# Nanobody variants against acanthin-1

The starting design is a 120-residue nanobody modelled against acanthin-1, a basic phospholipase A2 from Acanthophis antarcticus.

Target sequence: DLFQFGGMIGCANKGARSWLSYVNYGCYCGWGGSGTPVDELDRCCQIHDNCYGEAEKKQCGPKMTSYSWKCANDVPVCNDSKSACKGFVCDCDAAAAKCFAKAPYNKNNIGIGSKTRCQ

Starting design: QLQLVETGGGLVKPGGSLRLSCVVSGFNLNKPLMAWVRQAPGKELEWVSDINTGAGRIYYADSVKGRFTISTDNAKNTLYLQMSSLKPEDTAVYYCARPGEGYMWFMDYWGQGTQVTVSS

Predicted starting complex, target first:
């Protein structure tokens, strides 16, 4: 679920940045957005939004699906079967958390989602 | 309009107990995911506990596990945090939060918070 995703973000970035930093960023972070992603981090969020879209097509409810995961050496690891909703949603979140940890964070891209740049 | 109102904070001595309440009101009827988050003076937000009533899942941060209990009362639209064996490091403003509707995938709704102070 979304709160487990927050835990994965902290796992992957070794606690360097609060997961709340990612809830209103670029065109795609925190919202299912539109337009061309503004940077690498925003592209991570676009991919995650699309992954959640696929989960919804499977009737999985990705925001509320609770899965099994652990933080192993600063890497989020999913424990559920990939063919189940839990495994699919967990993989969406783990991939995004790893992606976020590698991407530069640019404060100028906070809160731009409603602007014409995201059309 | 969705509102989240926290109550139950106060001054308590170490070892004491408090019960925090978060009353949810508004036209948004879906509340399967709810959380407690706290912020100590000069610190970043800390995740305390959350509940997914749809999945029957409860999480506690290691710093509070065994001392705090999260629960809900659906008839009263209320989220609770029962705190026991309180320590000075539990001093913080406590917020309840929930994800918004649609694609807003994290905490769009926050209460104004309730102060908990654990001090001799």
């Amino acid at each position: 679920d979304l709160f487990q995703f927050g835990g994965m973000i902290g796992c992957a970035n070794k606690g360097a940045r609060s997961w709340l930093s990612y809830v209103n960023y670029g065109c795609y972070c925190g919202w299912g957005g539109s337009g061309t992603p503004v940077d690498e981090l925003d592209r991570c969020c676009q991919i995650h939004d699309n992954c959640y879209g696929e989960a919804e097509k499977k009737q999985c409810g990705p925001k509320m699906t609770s899965y099994s995961w652990k933080c192993a050496n600063d890497v989020p690891v999913c424990n559920d079967s990939k063919s189940a909703c839990k495994g699919f949603v967990c993989d969406c979140d783990a991939a995004a958390a790893k992606c976020f940890a590698k991407a530069p964070y640019n404060k100028n891209n906070i809160g731009i989602g409603s602007k014409t740049r995201c059309q | 309009q969705l509102q989240l109102v926290e109550t139950g904070g106060g001054l308590v001595k170490p070892g004491g107990s408090l019960r925090l309440s978060c009353v949810v009101s508004g036209f948004n009827l879906n509340k399967p995911l709810m959380a407690w988050v706290r912020q100590a003076p000069g610190k970043e937000l800390e995740w305390v506990s959350d509940i997914n009533t749809g999945a029957g899942r409860i999480y506690y941060a290691d710093s509070v596990k065994g001392r705090f209990t999260i629960s809900t009362d659906n008839a009263k639209n209320t989220l609770y945090l029962q705190m026991s064996s309180l320590k000075p490091e539990d001093t913080a403003v406590y917020y309840c939060a929930r994800p918004g509707e649609g694609y807003m995938w994290f905490m769009d709704y926050w209460g104004q918070g309730t102060q908990v102070t654990v001090s001799s």

Numbering runs sequentially along each chain and follows no antibody scheme. All structures are models, and every effect on binding is predicted by scoring them, with nothing measured.

The binder's Leu33, Ala35, Trp47, Asp50 and Met107 gather around target Phe3, while its CDR2 residues Asn52 and Arg57 make polar contacts with target Asp1. In CDR3, Trp105 lies in a largely hydrophobic pocket formed by target Leu2, Phe5, Tyr22, Cys29, Gly30 and Phe100. Beside it, binder Tyr103 and Met104 rest against target Trp31.

## 1. P99L

This CDR3 substitution is predicted to be damaging. Binder Pro99 sits against target Leu2, whereas the leucine mutant cannot be placed reliably. Proline may help set the loop's course, and the starting design remains the current lead.

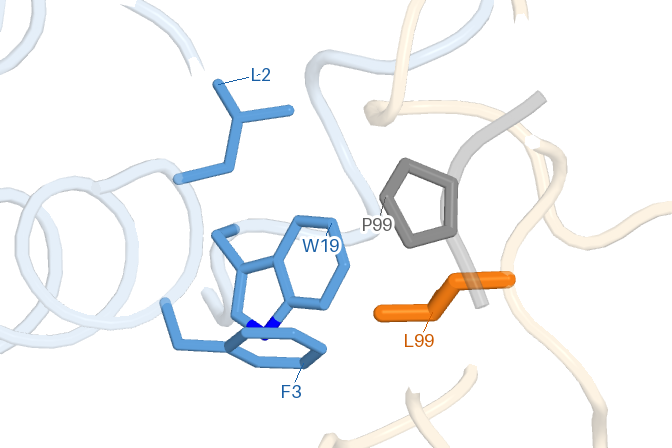
P99L near target Leu2, Phe3 and Trp19, with the old side chain gray, the new one orange and target residues blue. Here and below, any dashes link polar atoms that lie close in one sampled model; a bond that most other predictions lack is treated as absent in the text.

## 2. W105V

The mutant is expected to be a much stronger binder and becomes the current lead. Val105 gives up the pocket that tryptophan occupied and rests on target Trp31. Binder Met104 loses its backbone hydrogen bond to target Lys63 but now reaches Phe5 and Gly30 in the pocket, and binder Pro99 gains target Phe3. The smaller residue seems to let CDR3 rearrange so that flexible methionine fills the cavity in place of a rigid indole.

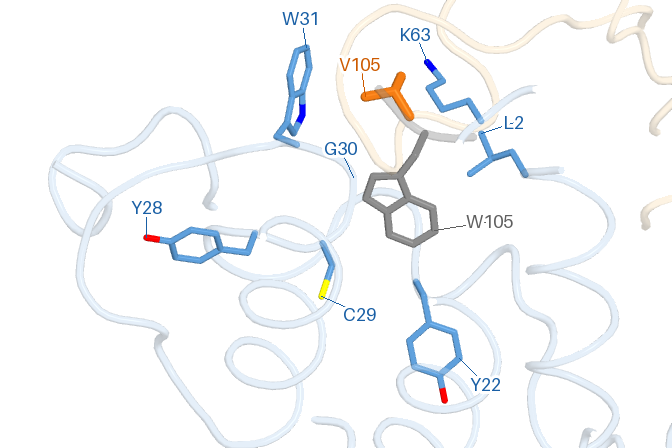
W105V among target Leu2, Tyr22, Cys29, Gly30 and Trp31.

## 3. E101L

The calculation strongly disfavors E101L. Both residues only graze target Lys63, although binder Phe106 loses its contact with target Phe5. These contacts hardly explain so large an effect. An acidic side chain may simply suit this spot near a lysine better than a hydrophobic one.

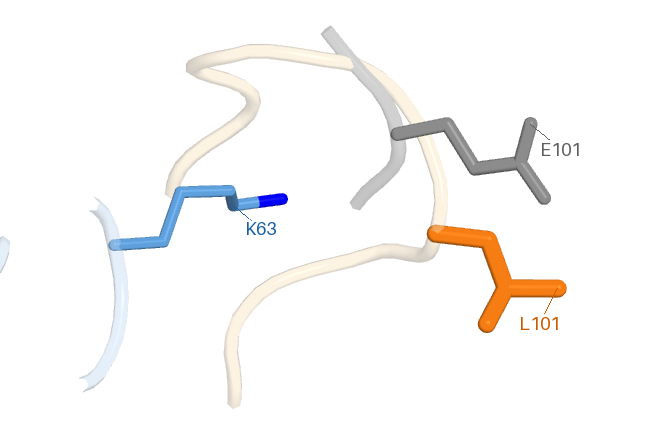
E101L beside target Lys63.

## 4. G102D and Y103T

This pair is inferior by the score. In the current lead, Tyr103 lies along target Asp49, Tyr52 and Glu56 and hydrogen-bonds to Glu56; the shorter threonine retains only packing against Glu56. Binder position 102 keeps its backbone bond to target Lys63, but binder Met104 trades target Phe5 and Gly30 for Gly32, and Val105 leaves target Trp31. Losing the ring is a plausible cause, though the two substitutions cannot be separated.

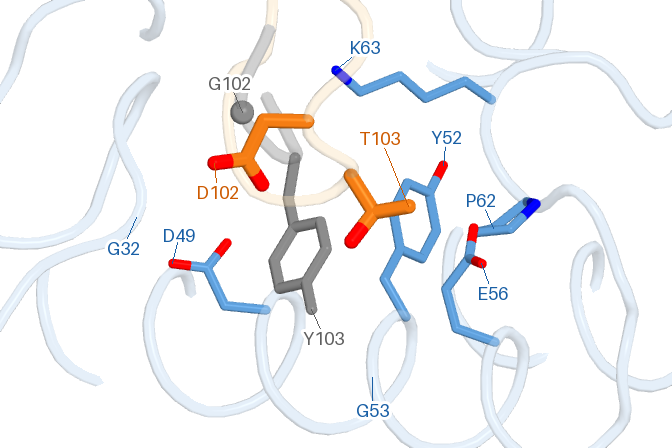
G102D and Y103T with target Asp49, Tyr52, Glu56 and Lys63.

## 5. M104S

M104S is predicted to be deleterious. Methionine contacts target Phe5, Cys29, Gly30, Cys45, His48 and Phe100, of which serine reaches only Gly30. Binder Val105 also loses target Trp31, and binder Phe106 loses target Leu2 and Phe3. A short polar side chain probably leaves the pocket unfilled and loosens the neighboring loop.

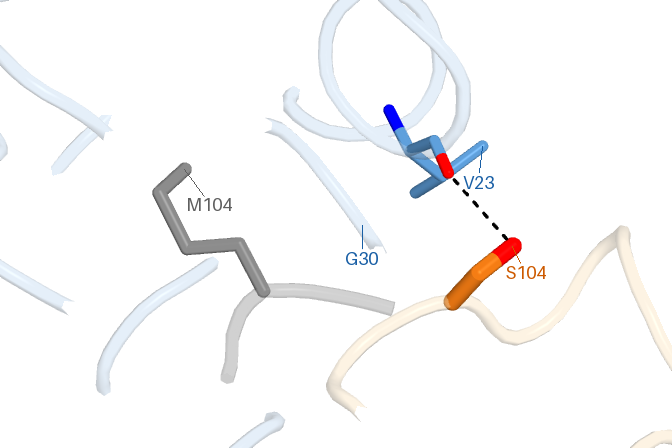
M104S near target Val23 and Gly30, with the old binder laid onto the new pose.

## 6. M107Y

A much weaker binder is expected from M107Y. Met107 only brushes target Leu20 in the current lead, and the tyrosine mutant has no dependable docked arrangement. Its bulky, hydroxyl-bearing ring may fit poorly against this hydrophobic surface.

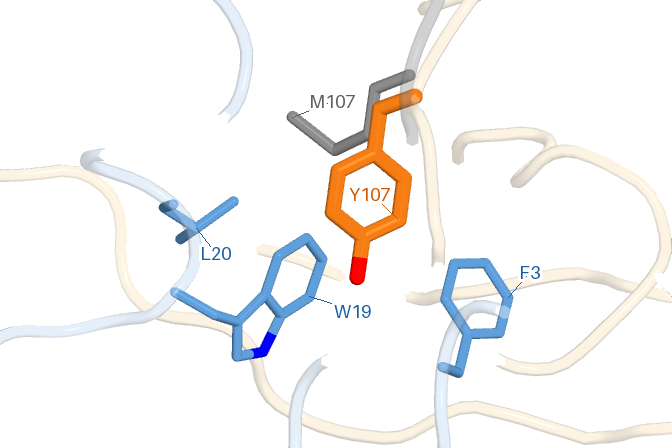
M107Y laid onto the earlier pose, beside target Phe3, Trp19 and Leu20.

## 7. P32Y and Y103Q

Together these substitutions are predicted to be severely damaging. They replace a CDR1 proline that touches target Met64 and the CDR3 ring that lies along target Asp49, Tyr52 and Glu56. The mutant's position on the target is uncertain, and neither change can be singled out.

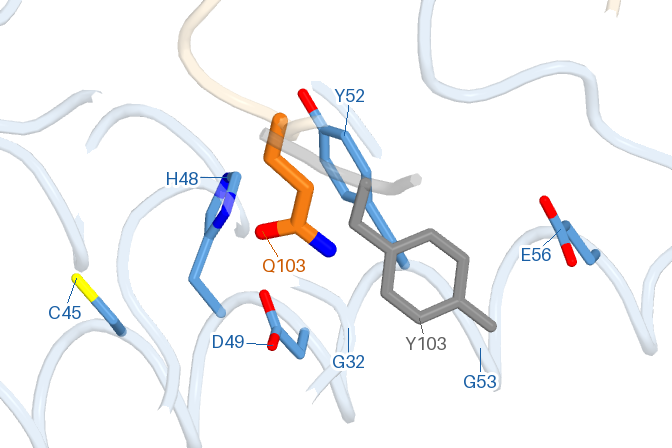
Y103Q with target His48, Asp49, Tyr52 and Glu56.

## 8. E101Y and M104V

By the score, this mutant is far inferior to the current lead. No trustworthy complex emerges, so its contacts are unknown. Valine lacks methionine's reach into the pocket, and tyrosine removes the negative charge near target Lys63; either or both could be responsible.

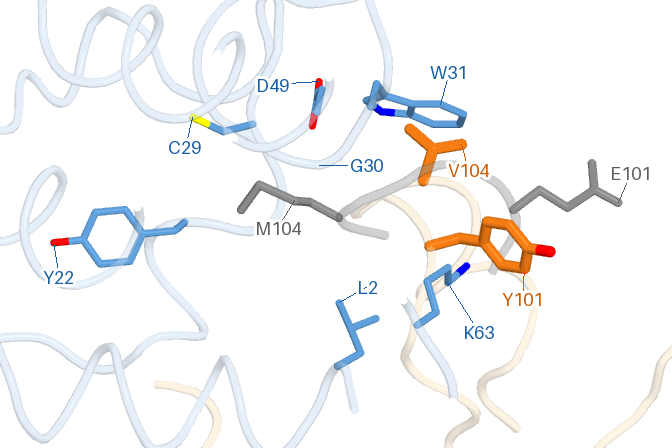
E101Y and M104V laid onto the earlier pose, with target Tyr22, Gly30, Trp31 and Lys63.

## 9. N52W

N52W is heavily disfavored by the calculation. Binder Asn52 hydrogen-bonds to target Asp1 and to the backbone of Met64, and with tryptophan the model finds no convincing placement. A large indole probably cannot reproduce the bonds of a compact amide that acts as both donor and acceptor.

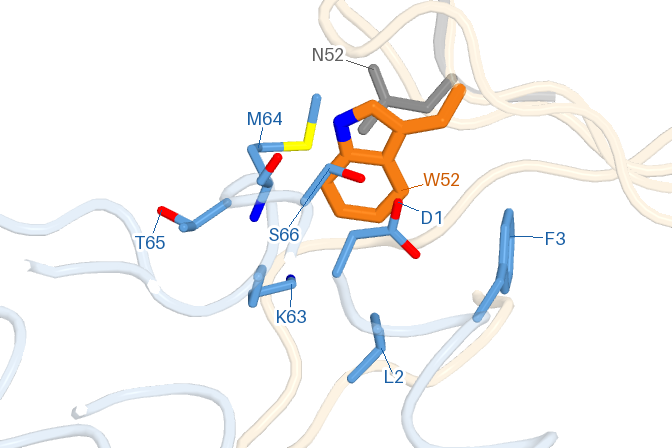
N52W laid onto the earlier pose, near target Asp1, Met64 and Ser66.

## 10. K31A and M107L

The combination is predicted to be beneficial, and both substitutions join W105V in the current lead. Leu107 packs against target Phe3 and Trp19, where methionine only skimmed Leu20, while Ala31 gives up lysine's contact with target Met64. The backbones of binder Glu101 and Met104 gain hydrogen bonds to target Lys63 and Gly30, respectively, although binder Phe106 loses target Phe3. Leucine may fit the aromatic patch better, and removing a positive charge may help against a basic target, but their shares are unresolved.

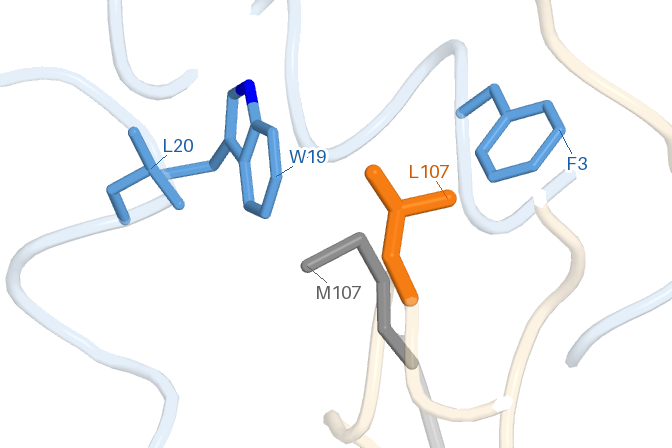
M107L with target Phe3, Trp19 and Leu20.

## 11. L33V

This CDR1 mutant is expected to be a far weaker binder. Leu33 spans target Asp1, Phe3 and Met64, while valine yields no reliable binding geometry. Hydrophobicity alone appears insufficient, since valine is shorter and branches closer to the backbone.

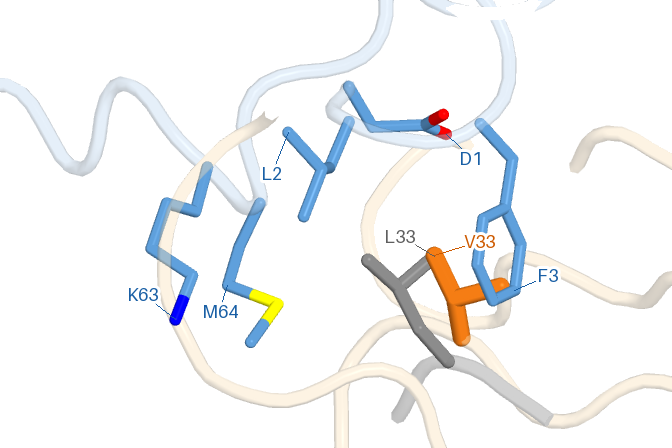
L33V laid onto the earlier pose, with target Asp1, Phe3 and Met64.

## 12. Y103P and V105W

The calculation disfavors this pair. Pro103 makes no lasting contact with the target. Trp105 returns to the pocket, and binder Met104 shifts from target Phe5 and Cys45 to Trp31, which suggests that the two side chains compete for one cavity. The backbone bond from binder Glu101 to target Lys63 also disappears. Both the exchange in the pocket and the missing tyrosine may contribute.

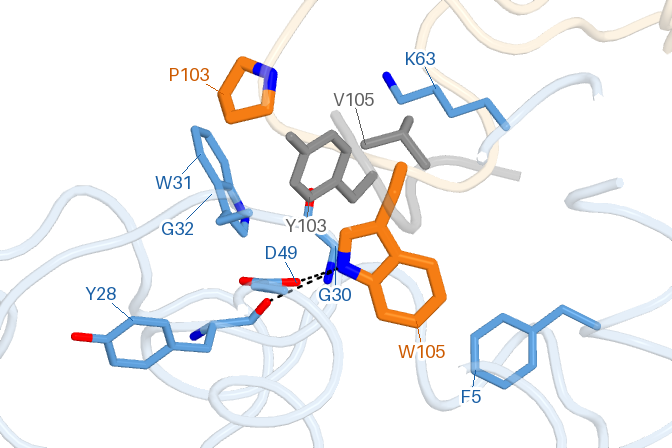
Y103P and V105W with target Phe5, Gly30, Trp31 and Asp49.

## 13. Y103F

Y103F is predicted to be deleterious. Without its hydroxyl, the ring loses the hydrogen bond to target Glu56 and its packing with Tyr52 and Glu56, settling against Gly32 and Asp49. Binder Glu101 and Met104 lose their backbone bonds to the target, and Val105 loses target Trp31. The hydroxyl apparently helps position the surrounding loop as well as the ring.

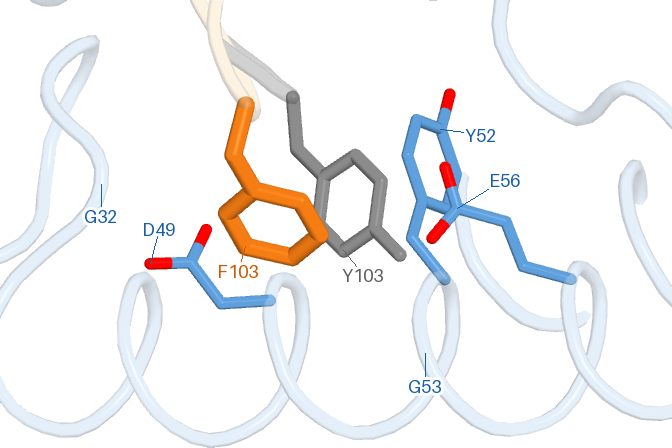
Y103F near target Gly32, Asp49, Tyr52 and Glu56, with the old binder laid onto the new pose.

## 14. E101D

This substitution is predicted to be neutral, and the current lead keeps Glu101. Aspartate preserves both the negative charge and the backbone hydrogen bond to target Lys63. Taken with E101L, this suggests that charge or polarity matters more here than length.

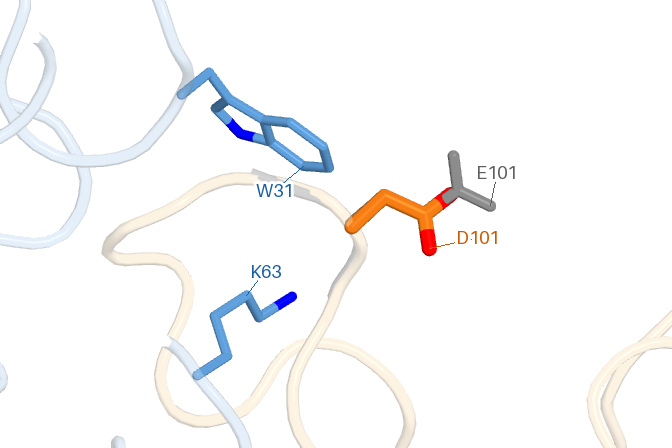
E101D beside target Trp31 and Lys63.

## 15. G102K and Y103R

The double mutant is inferior by the score. Arg103 forms a salt bridge with target Glu56 and touches Tyr52, and Lys102 retains the backbone bond to target Lys63. However, binder Met104 loses target Cys45 and Phe100, along with its backbone bond to Gly30. The new ion pair seems not to make up for poorer seating in the pocket.

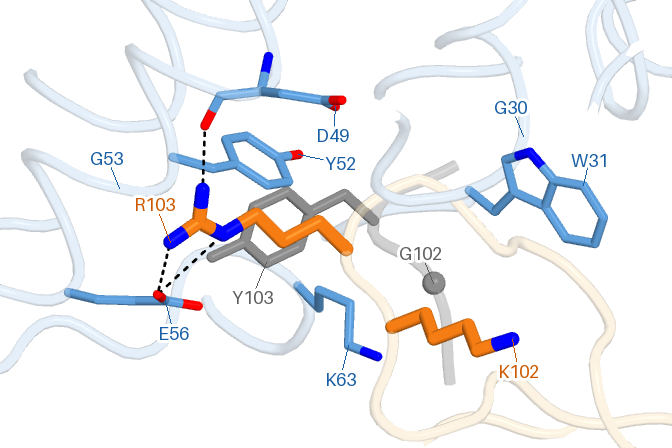
G102K and Y103R with target Gly30, Tyr52, Glu56 and Lys63.

## 16. P32A

P32A is predicted to be advantageous and is carried into the current lead. Proline rests against target Met64, whereas alanine scarcely reaches it, so the contacts do not explain the gain. Releasing proline's backbone constraint may let CDR1 settle more comfortably.

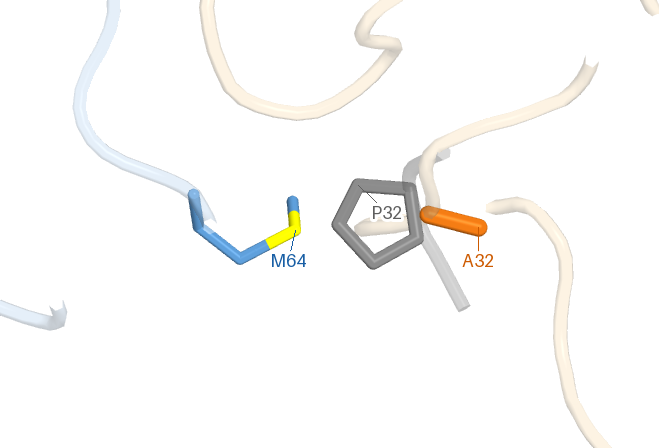
P32A beside target Met64.

## 17. P99R and Y103P

These substitutions are predicted to be highly deleterious. The current lead has Pro99 against target Leu2 and Phe3 and Tyr103 bonded to target Glu56, but the mutant cannot be docked with confidence. A charge at a hydrophobic contact, loss of the tyrosine and altered loop geometry are all possible causes.

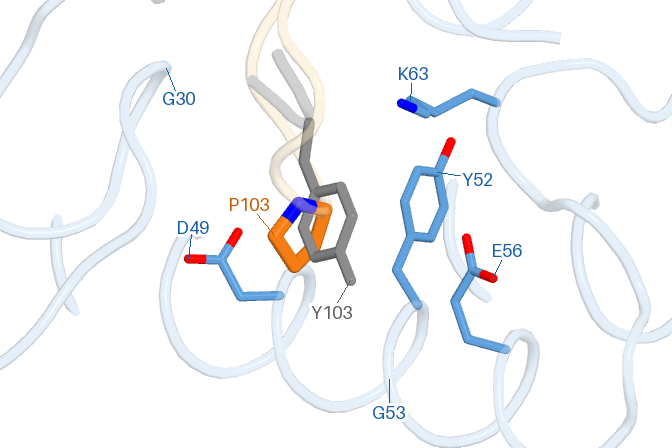
Y103P with target Asp49, Tyr52, Glu56 and Lys63.

## 18. A31F

A31F is predicted to be tolerated, with no clear gain, so Ala31 stays. Phenylalanine packs against target Met64, which alanine only grazes. Extra contact at this apparently peripheral site seems to count for little.

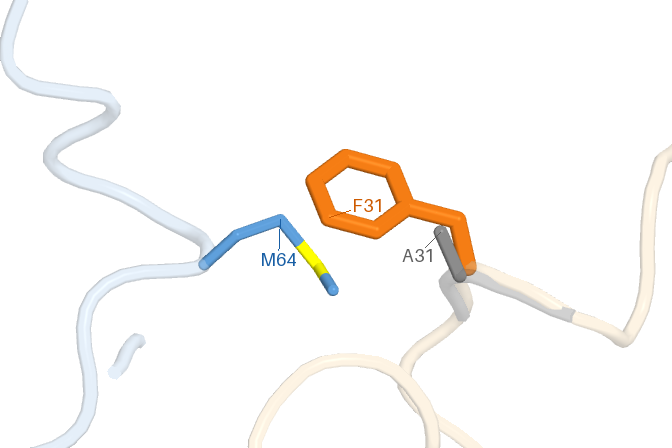
A31F beside target Met64.

## Final design

The best design overall carries K31A, P32A, W105V and M107L. It is expected to be a much stronger binder than the starting design, and its interface is modelled with confidence.

Final sequence: QLQLVETGGGLVKPGGSLRLSCVVSGFNLNAALMAWVRQAPGKELEWVSDINTGAGRIYYADSVKGRFTISTDNAKNTLYLQMSSLKPEDTAVYYCARPGEGYMVFLDYWGQGTQVTVSS

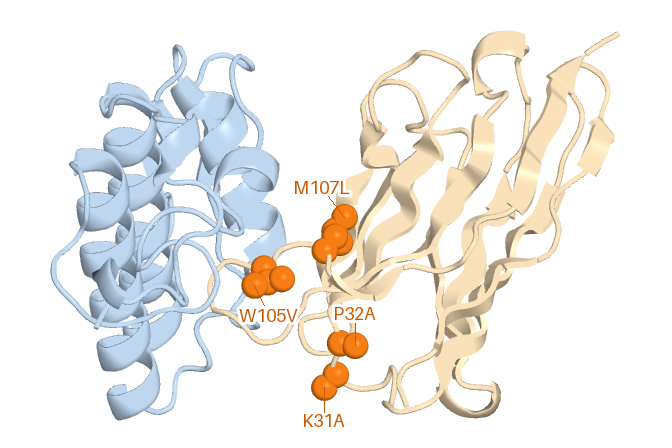
The final complex, with the target pale blue, the binder pale orange and the side chains that differ from the start as orange spheres.

## What this target wants from a binder

The predictions favor a CDR3 that places a long, flexible hydrophobic side chain, Met104, in the pocket lined by target Phe5, Tyr22, Cys45 and Phe100. Next to it, they prefer a small Val105 on target Trp31 to a tryptophan that takes the pocket itself. Binder position 103 does best with tyrosine, whose ring lies along a target helix while its hydroxyl bonds to Glu56. Binder Pro99, Phe106 and Leu107 cover the hydrophobic surface around target Leu2, Phe3 and Trp19, and the backbones of binder Gly100 and Gly102 hold target Lys63. Either acidic residue serves at binder position 101.

Outside CDR3, the favored design keeps Leu33 against target Phe3 and Met64, with the small amide of Asn52 and the charge of Arg57 engaging target Asp1. The roles of binder Gly100, Phe106 and Arg57 rest on modelled contacts alone, as none is varied. Alanine is preferred to proline at binder position 32, and position 31 accepts alanine or phenylalanine.

In the binder, the calculations argue against shortening Leu33 or Met104, removing the Tyr103 hydroxyl, putting leucine at 99 or 101, and introducing large aromatic side chains at 52, 105 or 107.